# Tuning an antibody Fv against a Xanthomonadaceae hydrolase

The target is a metal-dependent hydrolase of the urease superfamily from Xanthomonadaceae; the sequence used may be just one domain. The site consists of helical surfaces and adjoining loops.

Target sequence: MDRASGLAALNTVLTTRLASRTAIAVAVGVHPSQVSRIAAGHFKKLEGHALRVCKFAQNLLLQHGSEGNAQVEALGRKMLELVSSRPEVATALNVMLDAMLNQAPGGRLAGPRPG

Starting antibody Fv: VH: EVQLVQSGAEVKKPGASVKVSCKASGYTLPGRQMYWVRQAPGQGLEWIGEIFKRFDLINFNEKFKSRATLTVDTSTSTAYLELSSLRSEDTAVYYCARQHMEYYWGQGTLVTVSS VL: DIQMTQSPSSLSASVGDRVTITCKASQNVDKYLAWFQQKPGKAPKGLIYSASTLQSGVPSRFSGSGSGTDFTLTISSLQPEDFATYYCQQYFDDEWTFGQGTKVEIK

Co-folded model of the target and the binder:
């Protein structure tokens, strides 16, 4: 993540109110004034507090980007319903999801291909 | 679809407390902020505070900080505003609101404080 | 705190008119500004966030512009259903403040 993309992520989170400055500050462990300074671009290199804040913002956006996908949202609803009604399956579901996520770290996915 | 459904109107005496509920329905991902706003009869909008349960964040308009309590019951998807030491000037419609790109507001709860 | 001042406090206009409402912040709020519409007896409805981004389902005749301290809401061709009070709101800092409102009346 470079400085420009980090700033873009942070400003998107703040302008859409996905999280407040105080929420980010609490989550990252910095003073809210540091979030404001970083959002204004008042830092030289993307490191230290600036990196932690911008990385948190990027992760929030990635998380909420999947929320806008109707298939992902429908699956999320099914998972919540299942775990709420049958909490005994939550552990197995988590293990399965973790395994699947670890098995394809940045993998190259081809589009649908015959044969 | 997100819906915010608030508890019914309340009539209170000066010095009493009121607790307004706001139930979220429809699918939403956990970790959304909830905002509280009020509007006295014939007046504009006044922000009371916010709660972001995921981060244990509660932030208040300084005017209300000593008298207001915000909570969230995640098991029922219900947010609560409690306002104590009520005065006649607290007569207002109280709204819960959820703000992330899309703005969702509850229908409002009229609280009347009269002697 | 950051004070938000709207102009005008009220206006009367005809269907089809272009309506402009301004909002001035007492200090720089960058682009962290939202506009709301409220009809009598109803909860506020969001129109615009980030100064100029139109919320989904809001008619394209609504637009917002500005940054810093001076902001404008424009209704390009006023419709009968646009009779309402309009509020601006800053969310630059953690204490929201609203403008006092602008009442739009149809002639």
């Amino acid at each position: 993540m470079d400085r420009a993309s980090g700033l873009a992520a942070l400003n998107t989170v703040l302008t859409t109110r996905l999280a407040s400055r105080t929420a980010i500050a609490v989550a990252v462990g910095v003073h809210p004034s540091q979030v404001s300074r970083i959002a204004a671009g008042h830092f030289k290199k993307l490191e230290g507090h600036a990196l932690r804040v911008c990385k948190f913002a990027q992760n929030l956006l990635l998380q909420h980007g999947s929320e806008g996908n109707a298939q992902v949202e429908a699956l999320g609803r099914k998972m919540l319903e299942l775990v709420s009604s049958r909490p005994e399956v939550a552990t197995a579901l988590n293990v399965m999801l973790d395994a699947m996520l670890n098995q394809a770290p940045g993998g190259r996915l081809a589009g649908p291909r015959p044969g | 679809e997100v819906q915010l459904v608030q508890s019914g109107a309340e009539v209170k005496k000066p010095g009493a407390s009121v607790k307004v509920s706001c139930k979220a329905s429809g699918y939403t991902l956990p970790g959304r902020q909830m905002y509280w706003v009020r509007q006295a009869p014939g007046q504009g909008l006044e922000w009371i505070g916010e709660i972001f349960k995921r981060f244990d964040l509660i932030n208040f308009n300084e005017k209300f900080k000593s008298r207001a309590t915000l909570t969230v019951d995640t098991s029922t998807s219900t947010a609560y505003l409690e306002l104590s030491s009520l005065r006649s000037e607290d007569t207002a419609v109280y709204y819960c609101a959820r703000q992330h790109m899309e703005y969702y507001w509850g229908q409002g709860t009229l609280v009347t404080v009269s002697s | 705190d950051i004070q938000m001042t709207q102009s005008p406090s009220s206006l009367s206009a005809s269907v089809g008119d272009r309506v402009t409402i301004t909002c001035k912040a007492s200090q720089n709020v960058d682009k962290y500004l939202a506009w709301f519409q409220q009809k009598p007896g109803k909860a506020p409805k969001g129109l615009i966030y980030s100064a100029s981004t139109l919320q989904s389902g809001v008619p394209s005749r609504f637009s917002g512009s500005g940054s810093g301290t001076d902001f404008t809401l424009t209704i390009s061709s006023l419709q009968p259903e646009d009779f309402a009070t309009y509020y601006c709101q800053q969310y630059f800092d953690d204490e929201w403040t609203f403008g006092q409102g602008t009442k739009v009346e149809i002639k």

All structures and binding effects described here come from computation, not measurement. Numbering is sequential along each chain. Binder residues carry a VH or VL label, and unlabelled residues belong to the target.

Initially, the loop residue Arg17 lies between the antibody chains, forming a salt bridge with VH Glu50. VL covers Leu14, Thr15 and Thr16, while VH reaches a hydrophobic patch around Ala23, Ala27 and Phe56 and a polar region at His64 and Glu67.

## 1. VH R32Y/F55Y

The VH R32Y/F55Y candidate is predicted to bind more strongly than the starting design. VH Arg32 had a hydrogen bond to His64 and a salt bridge with Glu67; tyrosine instead rests against Leu18 and His64. VH Tyr55 keeps the contact with Phe56, trades Ala27 for Leu60 and hydrogen-bonds to Gln63, which a phenylalanine side chain cannot do.

VH Arg54 takes over the Glu67 salt bridge, perhaps making the old arginine dispensable. Both substitutions are carried forward, their separate contributions unknown.

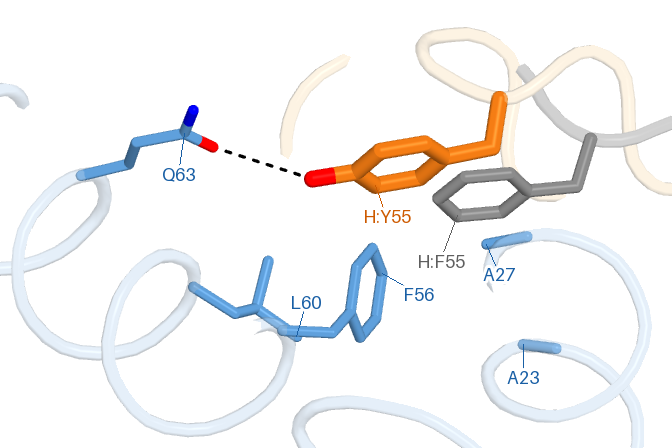
VH F55Y near Ala23, Ala27, Phe56, Leu60 and Gln63, with the old side chain gray, the new one orange and target residues blue. Here and below, any dashes link polar atoms that lie close in one sampled model; the discussion ignores those that don't recur across predictions.

## 2. VL Y32E

Introduce VL Y32E and what you get is a predicted decline in binding. The tyrosine lies against Leu14 and Thr15, and a smaller, charged glutamate may cover them less well in this design. No reliable complex emerges to confirm that, and the substitution is dropped.

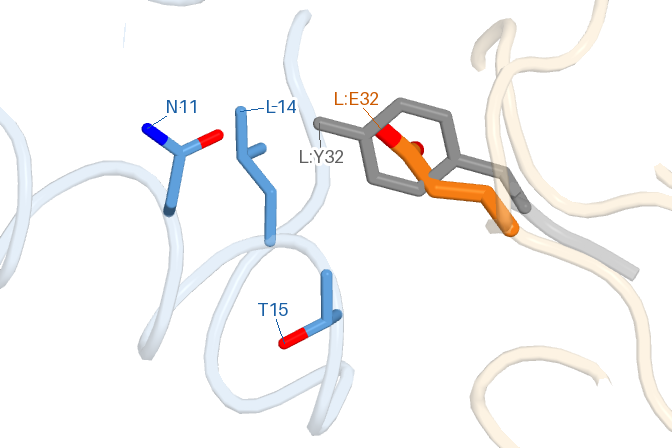
VL Y32E near Asn11, Leu14 and Thr15, with the candidate overlaid on the earlier complex.

## 3. VL Y49F/Y91H

The computed outcome for VL Y49F/Y91H, against the best design so far, is a large loss. The framework residue VL Tyr49 touches Thr15 and Thr16. VL Tyr91 hydrogen-bonds to the Thr15 backbone and leans on Thr15 and Arg17.

Both hydroxyls disappear, and the shorter histidine may not reach that backbone. The candidate cannot be placed confidently, so the cause remains open. Both tyrosines stay.

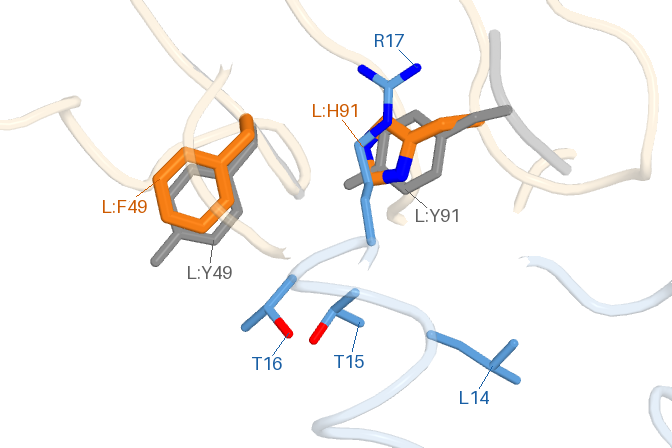
VL Y49F/Y91H near Leu14, Thr15, Thr16 and Arg17, overlaid on the earlier complex.

## 4. VH G31Y/VL D94F

Following VH G31Y/VL D94F, the modelled complex shows severely impaired binding. VH Gly31 only grazes Glu67, whereas VL Asp94 contacts and hydrogen-bonds to Thr22. A phenylalanine side chain cannot supply that bond, and either new ring might crowd the interface, although the new geometry is uncertain. Neither substitution is kept.

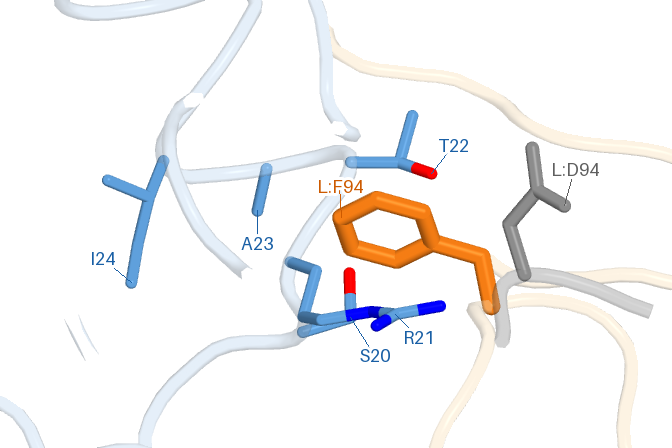
VL D94F near Ser20, Arg21, Thr22 and Ala23, overlaid on the earlier complex.

## 5. VH G31R

After VH G31R, the binder is expected to gain affinity over the best design so far. Where glycine merely brushed Glu67, arginine makes a hydrogen bond to His64 through its own backbone. That bond does not explain why this side chain should help, though its positive charge may suit the nearby Glu67 and Glu73. VH Arg31 is carried forward.

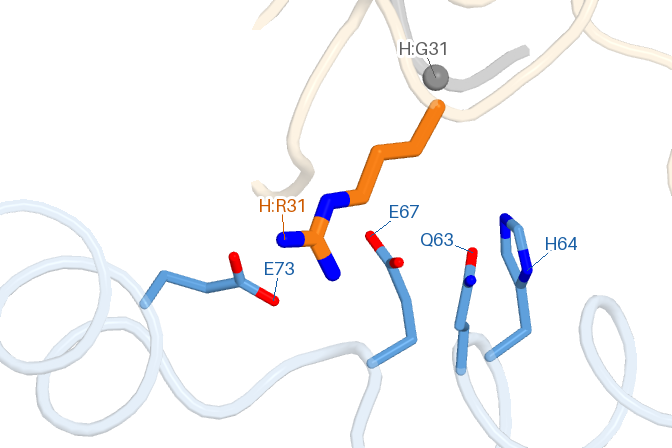
VH G31R near Gln63, His64, Glu67 and Glu73.

## 6. VH H100G/VL Y32E

The VH H100G/VL Y32E candidate is predicted to bind more weakly than the best design so far. VH His100 sits against Thr16, Arg17 and Leu18, and VL Tyr32 now meets Arg21 as well as Leu14 and Thr15. Removing both rings may sacrifice too much contact here, but there is no dependable model of the result. The pair is set aside.

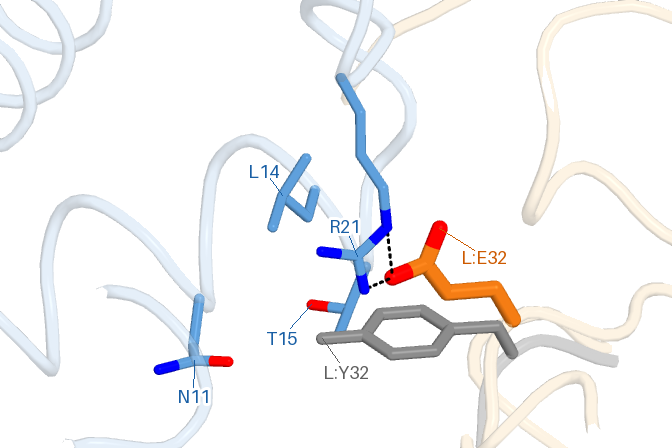
VL Y32E near Asn11, Leu14, Thr15 and Arg21.

## 7. VH M101G/VL F92Y

Introduce VH M101G/VL F92Y and you get essentially no shift in predicted binding. VH Gly101 loses methionine's packing against Thr16 but preserves the backbone-to-backbone hydrogen bond. VL Tyr92 keeps its backbone bond to Arg21 and adds contact with that residue. Meanwhile, VH Gln33 moves from Ala19 and Ser20 to the Arg17 backbone.

Backbone bonds can survive side-chain changes, which may explain the tolerance. The pair is not adopted.

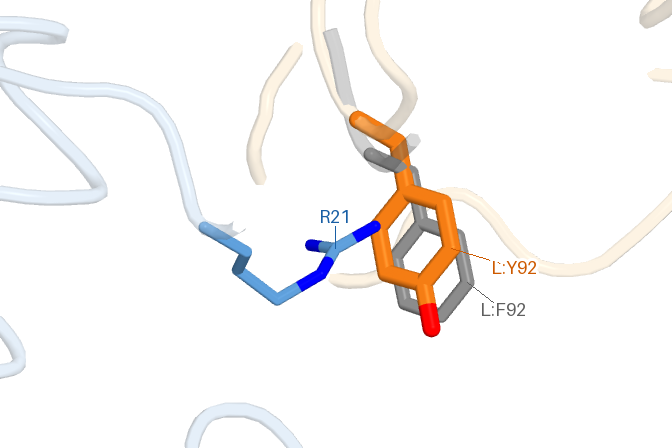
VL F92Y beside Arg21.

## 8. VL Y32E

The computed outcome for VL Y32E alone, now in the design containing VH Arg31, is a large loss. It removes the ring that covers Leu14, Thr15 and Arg21, and no trustworthy arrangement shows what glutamate does instead. The contacts do not explain why the penalty exceeds that of candidate 6. VL Tyr32 stays.

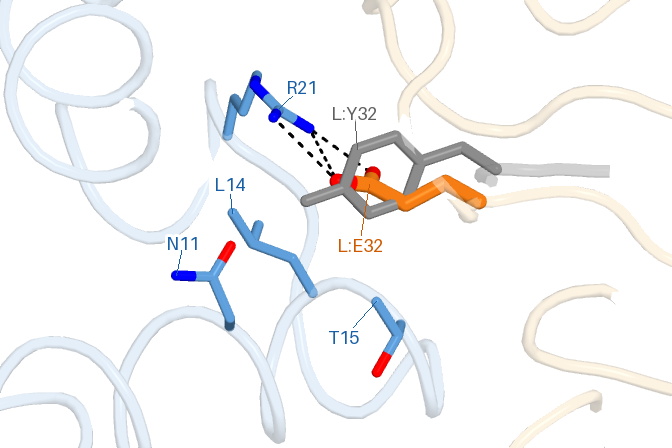
VL Y32E beside Asn11, Leu14, Thr15 and Arg21.

## 9. VH H100G/VL W96L

Following VH H100G/VL W96L, the modelled complex shows improved binding. VH Gly100 gives up histidine's contact with Arg17 and only skims Thr16 and Leu18. VL Leu96 settles against Arg17, whereas the tryptophan touched Ser20. VH Glu50 also leaves Ser20, restoring its original salt bridge with Arg17, while VH Tyr27 and VH Thr28 engage Glu67.

The smaller side chains may let the Arg17 loop seat more comfortably. Both are carried forward, and the credit belongs to the pair.

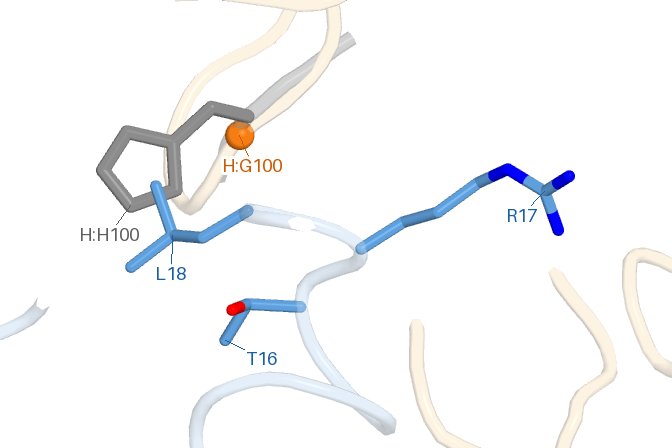
VH H100G near Thr16, Arg17 and Leu18.

## 10. VL F92H/D94E

After VL F92H/D94E, expected affinity is about level with the best design so far. VL His92 retains the backbone bond to Arg21 without phenylalanine's packing. The longer VL Glu94 loses aspartate's hydrogen bond and scarcely meets Thr22.

VH Tyr103 gains contact with Arg17, but the salt bridges from VH Glu50 to Arg17 and from VH Arg31 to Glu73 disappear. Why these losses cost so little is unclear. Neither substitution is kept.

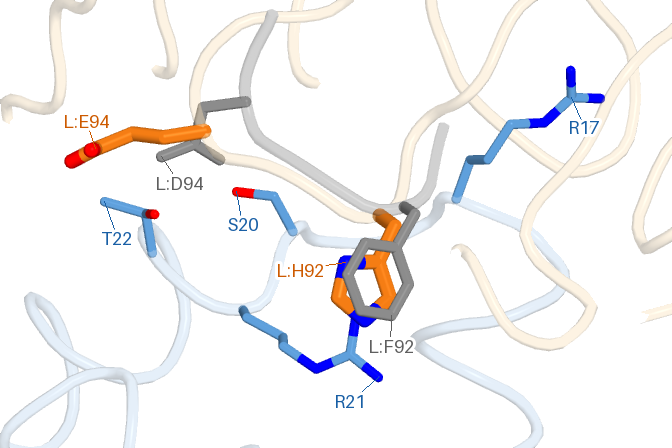
VL F92H/D94E near Arg17, Ser20, Arg21 and Thr22.

## 11. VL Y32L/Y91R

The VL Y32L/Y91R candidate is predicted to bind far more weakly than the best design so far. VL Leu32 still covers Leu14 and Thr15 but loses tyrosine's contact and hydrogen bond with Arg21. VL Arg91 keeps the bond to the Thr15 backbone, shifts its packing from Thr15 to Thr16 and adds a backbone bond to Arg17.

A positive charge beside Arg17 may be unfavorable, and VH also loses contacts with Glu67 and Glu73. Either substitution could be responsible, and both are dropped.

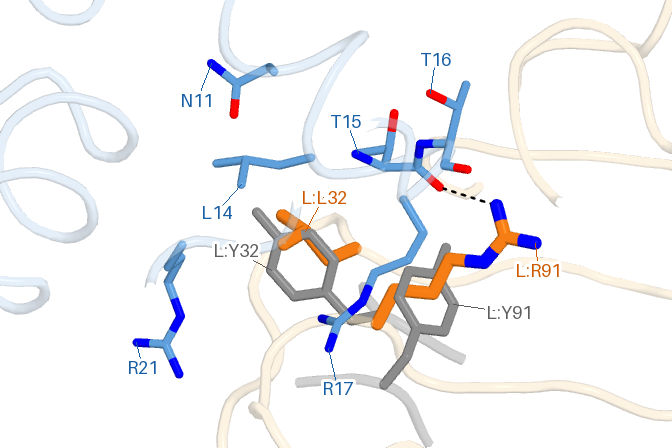
VL Y32L/Y91R near Leu14, Thr15, Thr16, Arg17 and Arg21.

## 12. VH E50N/VL Y32W

Introduce VH E50N/VL Y32W and the result is a steep decline in predicted binding. Neutral asparagine cannot replace the salt bridge between VH Glu50 and Arg17. Tryptophan is bulkier than VL Tyr32 and may disturb its fit against Leu14 and Thr15 or its hydrogen bond to Arg21. With the bound arrangement unresolved, both explanations are tentative. The pair is discarded.

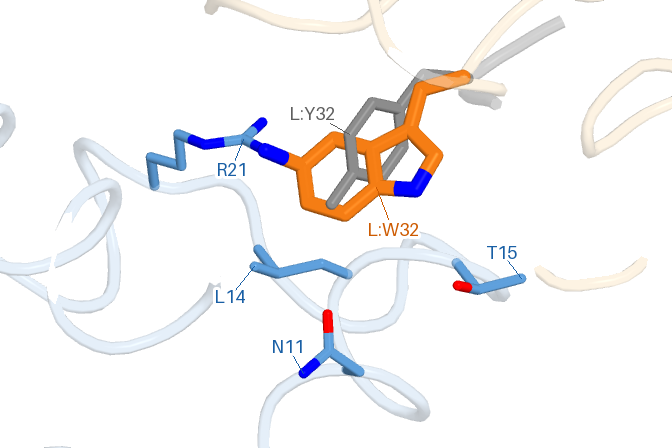
VL Y32W near Asn11, Leu14, Thr15 and Arg21.

## 13. VH Y55V/G100R

Measured against nothing but the model of the best design so far, the predicted outcome for VH Y55V/G100R is a loss. VH Val55 touches Ala23 and Ala27 but no longer reaches Phe56. VH Arg100, replacing a barely engaged glycine, contacts Leu18, hydrogen-bonds to His64 and forms a salt bridge with Glu67.

However, VH Thr28 loses its bonds to Glu67, and VH Gln33 its bond to the Ser20 backbone. Attractive new contacts may simply displace useful ones. Neither substitution is retained.

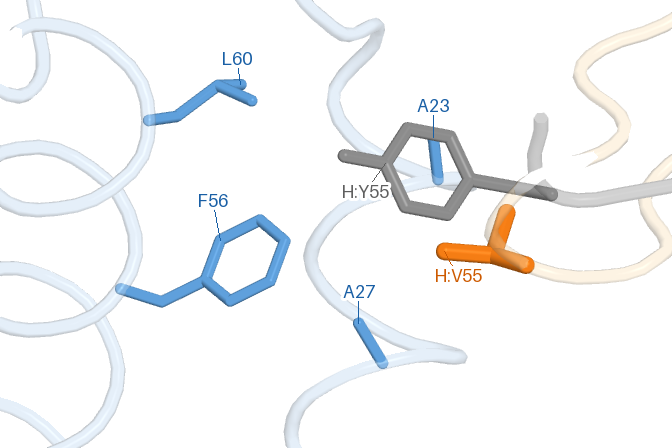
VH Y55V near Ala23, Ala27, Phe56 and Leu60.

## 14. VH M101G/VL Y32E

Following VH M101G/VL Y32E, the modelled complex shows greatly improved binding. VH Gly101 exchanges methionine's contacts with Thr16 and His64 for a backbone-to-backbone bond with Thr16. VL Glu32 still lies against Leu14 and Thr15, and replaces tyrosine's hydrogen bond to Arg21 with a salt bridge. VH Gln33 leaves Ser20 to bond with the backbone and side chain of Arg17.

Earlier candidates containing VL Y32E all fared worse, and the one containing VH M101G was neutral. Perhaps glutamate pairs well with Arg21 only once neighboring bulk is reduced by some combination of VH Gly100, VH Gly101 and VL Leu96. Both substitutions are carried forward.

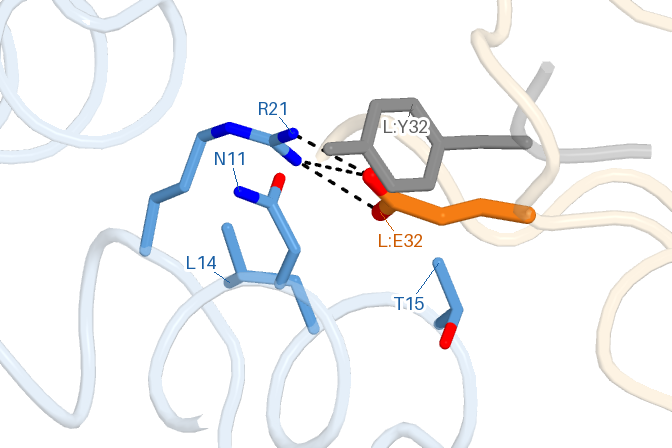
VL Y32E with Asn11, Leu14, Thr15 and Arg21.

## 15. VL F92Y

After VL F92Y, predicted affinity is on par with the best design so far. Either ring rests against Arg21, and the backbone hydrogen bond persists. The added hydroxyl finds no evident partner, and some contact with Arg17 from VH Gln33 and VL Asp93 is lost at little apparent cost. VL Phe92 stays.

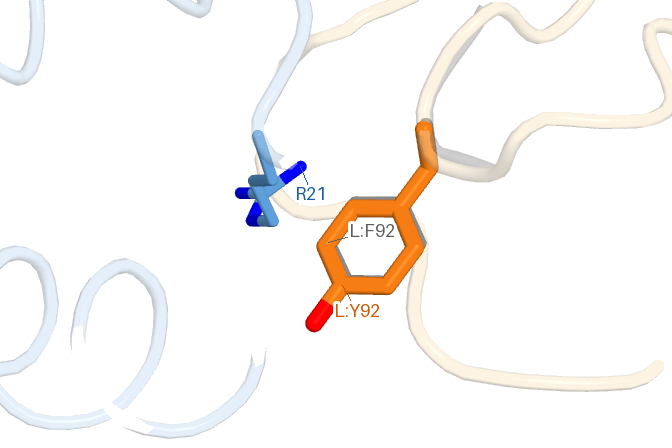
VL F92Y next to Arg21.

## 16. VH T28R

The VH T28R candidate is expected to bind about as well as the best design so far. The backbone bond to Glu67 remains, while threonine's side-chain bond to Glu67 gives way to a salt bridge with Glu73. The trade appears roughly even, and VH Thr28 stays.

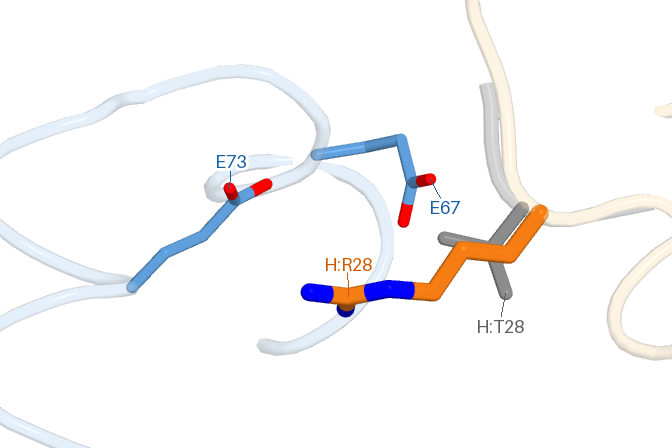
VH T28R near Glu67 and Glu73.

## 17. VH L57W

Introduce VH L57W and you get a sharp decline in computed binding. Leucine fits against Thr22, Ala23 and Val26, whereas tryptophan misses Val26. VH Arg31 gains a backbone bond to His64, but VH Tyr27 and VH Thr28 lose their hold on Glu67. The large ring may push the binder out of position, spreading a local misfit across the interface. VH Leu57 stays.

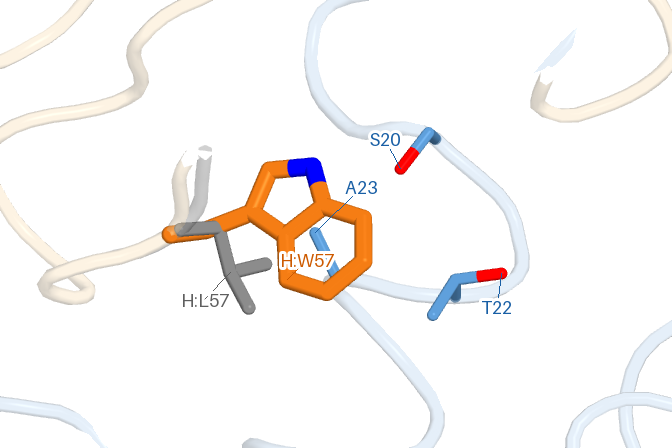
VH L57W near Ser20, Thr22 and Ala23, with the earlier binder overlaid on the new complex.

## What this target wants from a binder

Candidate 14 is the best design overall, with a confidently modelled interface and far better predicted binding than the start. It carries VH G31R/R32Y/F55Y/H100G/M101G and VL Y32E/W96L.

Final sequence: VH: EVQLVQSGAEVKKPGASVKVSCKASGYTLPRYQMYWVRQAPGQGLEWIGEIFKRYDLINFNEKFKSRATLTVDTSTSTAYLELSSLRSEDTAVYYCARQGGEYYWGQGTLVTVSS VL: DIQMTQSPSSLSASVGDRVTITCKASQNVDKELAWFQQKPGKAPKGLIYSASTLQSGVPSRFSGSGSGTDFTLTISSLQPEDFATYYCQQYFDDELTFGQGTKVEIK

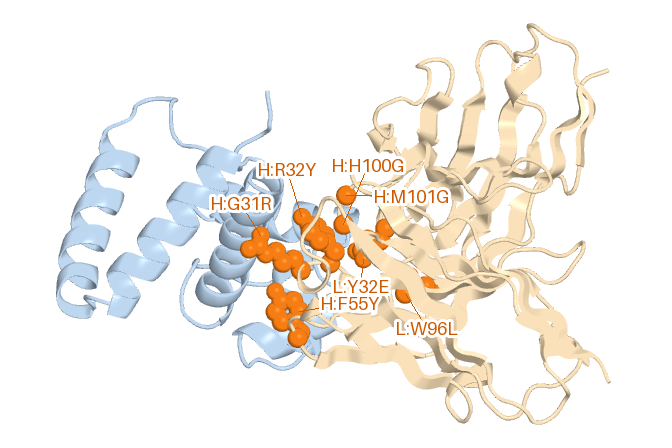
The final complex, with the target pale blue, the binder pale orange and side chains that differ from the start as orange spheres.

The predictions favor enclosing Arg17 with an acid at VH Glu50, polar side chains at VH Gln33 and VH Gln99, and a ring at VL Tyr91, which also bonds to the Thr15 backbone. They favor reduced bulk nearby, with VH Gly100, VH Gly101 and VL Leu96 together. In that setting, VL Glu32 joins VL Asp30 in pairing with Arg21.

On the hydrophobic patch, the preferred design uses rings at VH Phe52 and VH Tyr55 and the moderately sized VH Leu57. Around His64 and Glu67, it uses positive VH Arg31, aromatic VH Tyr32 and hydrogen bonds from VH Thr28. VH position 28 and VL position 92, which both bond through their backbones, tolerate the changes tried.

The predictions argue against tryptophan at VH position 57, and against glutamate at VL position 32 while the bulkier neighbors remain. Replacing VH Glu50 or VL Tyr91, shrinking VH Tyr55, or making VL Asp94 hydrophobic also looks risky, although each was tested only alongside another substitution.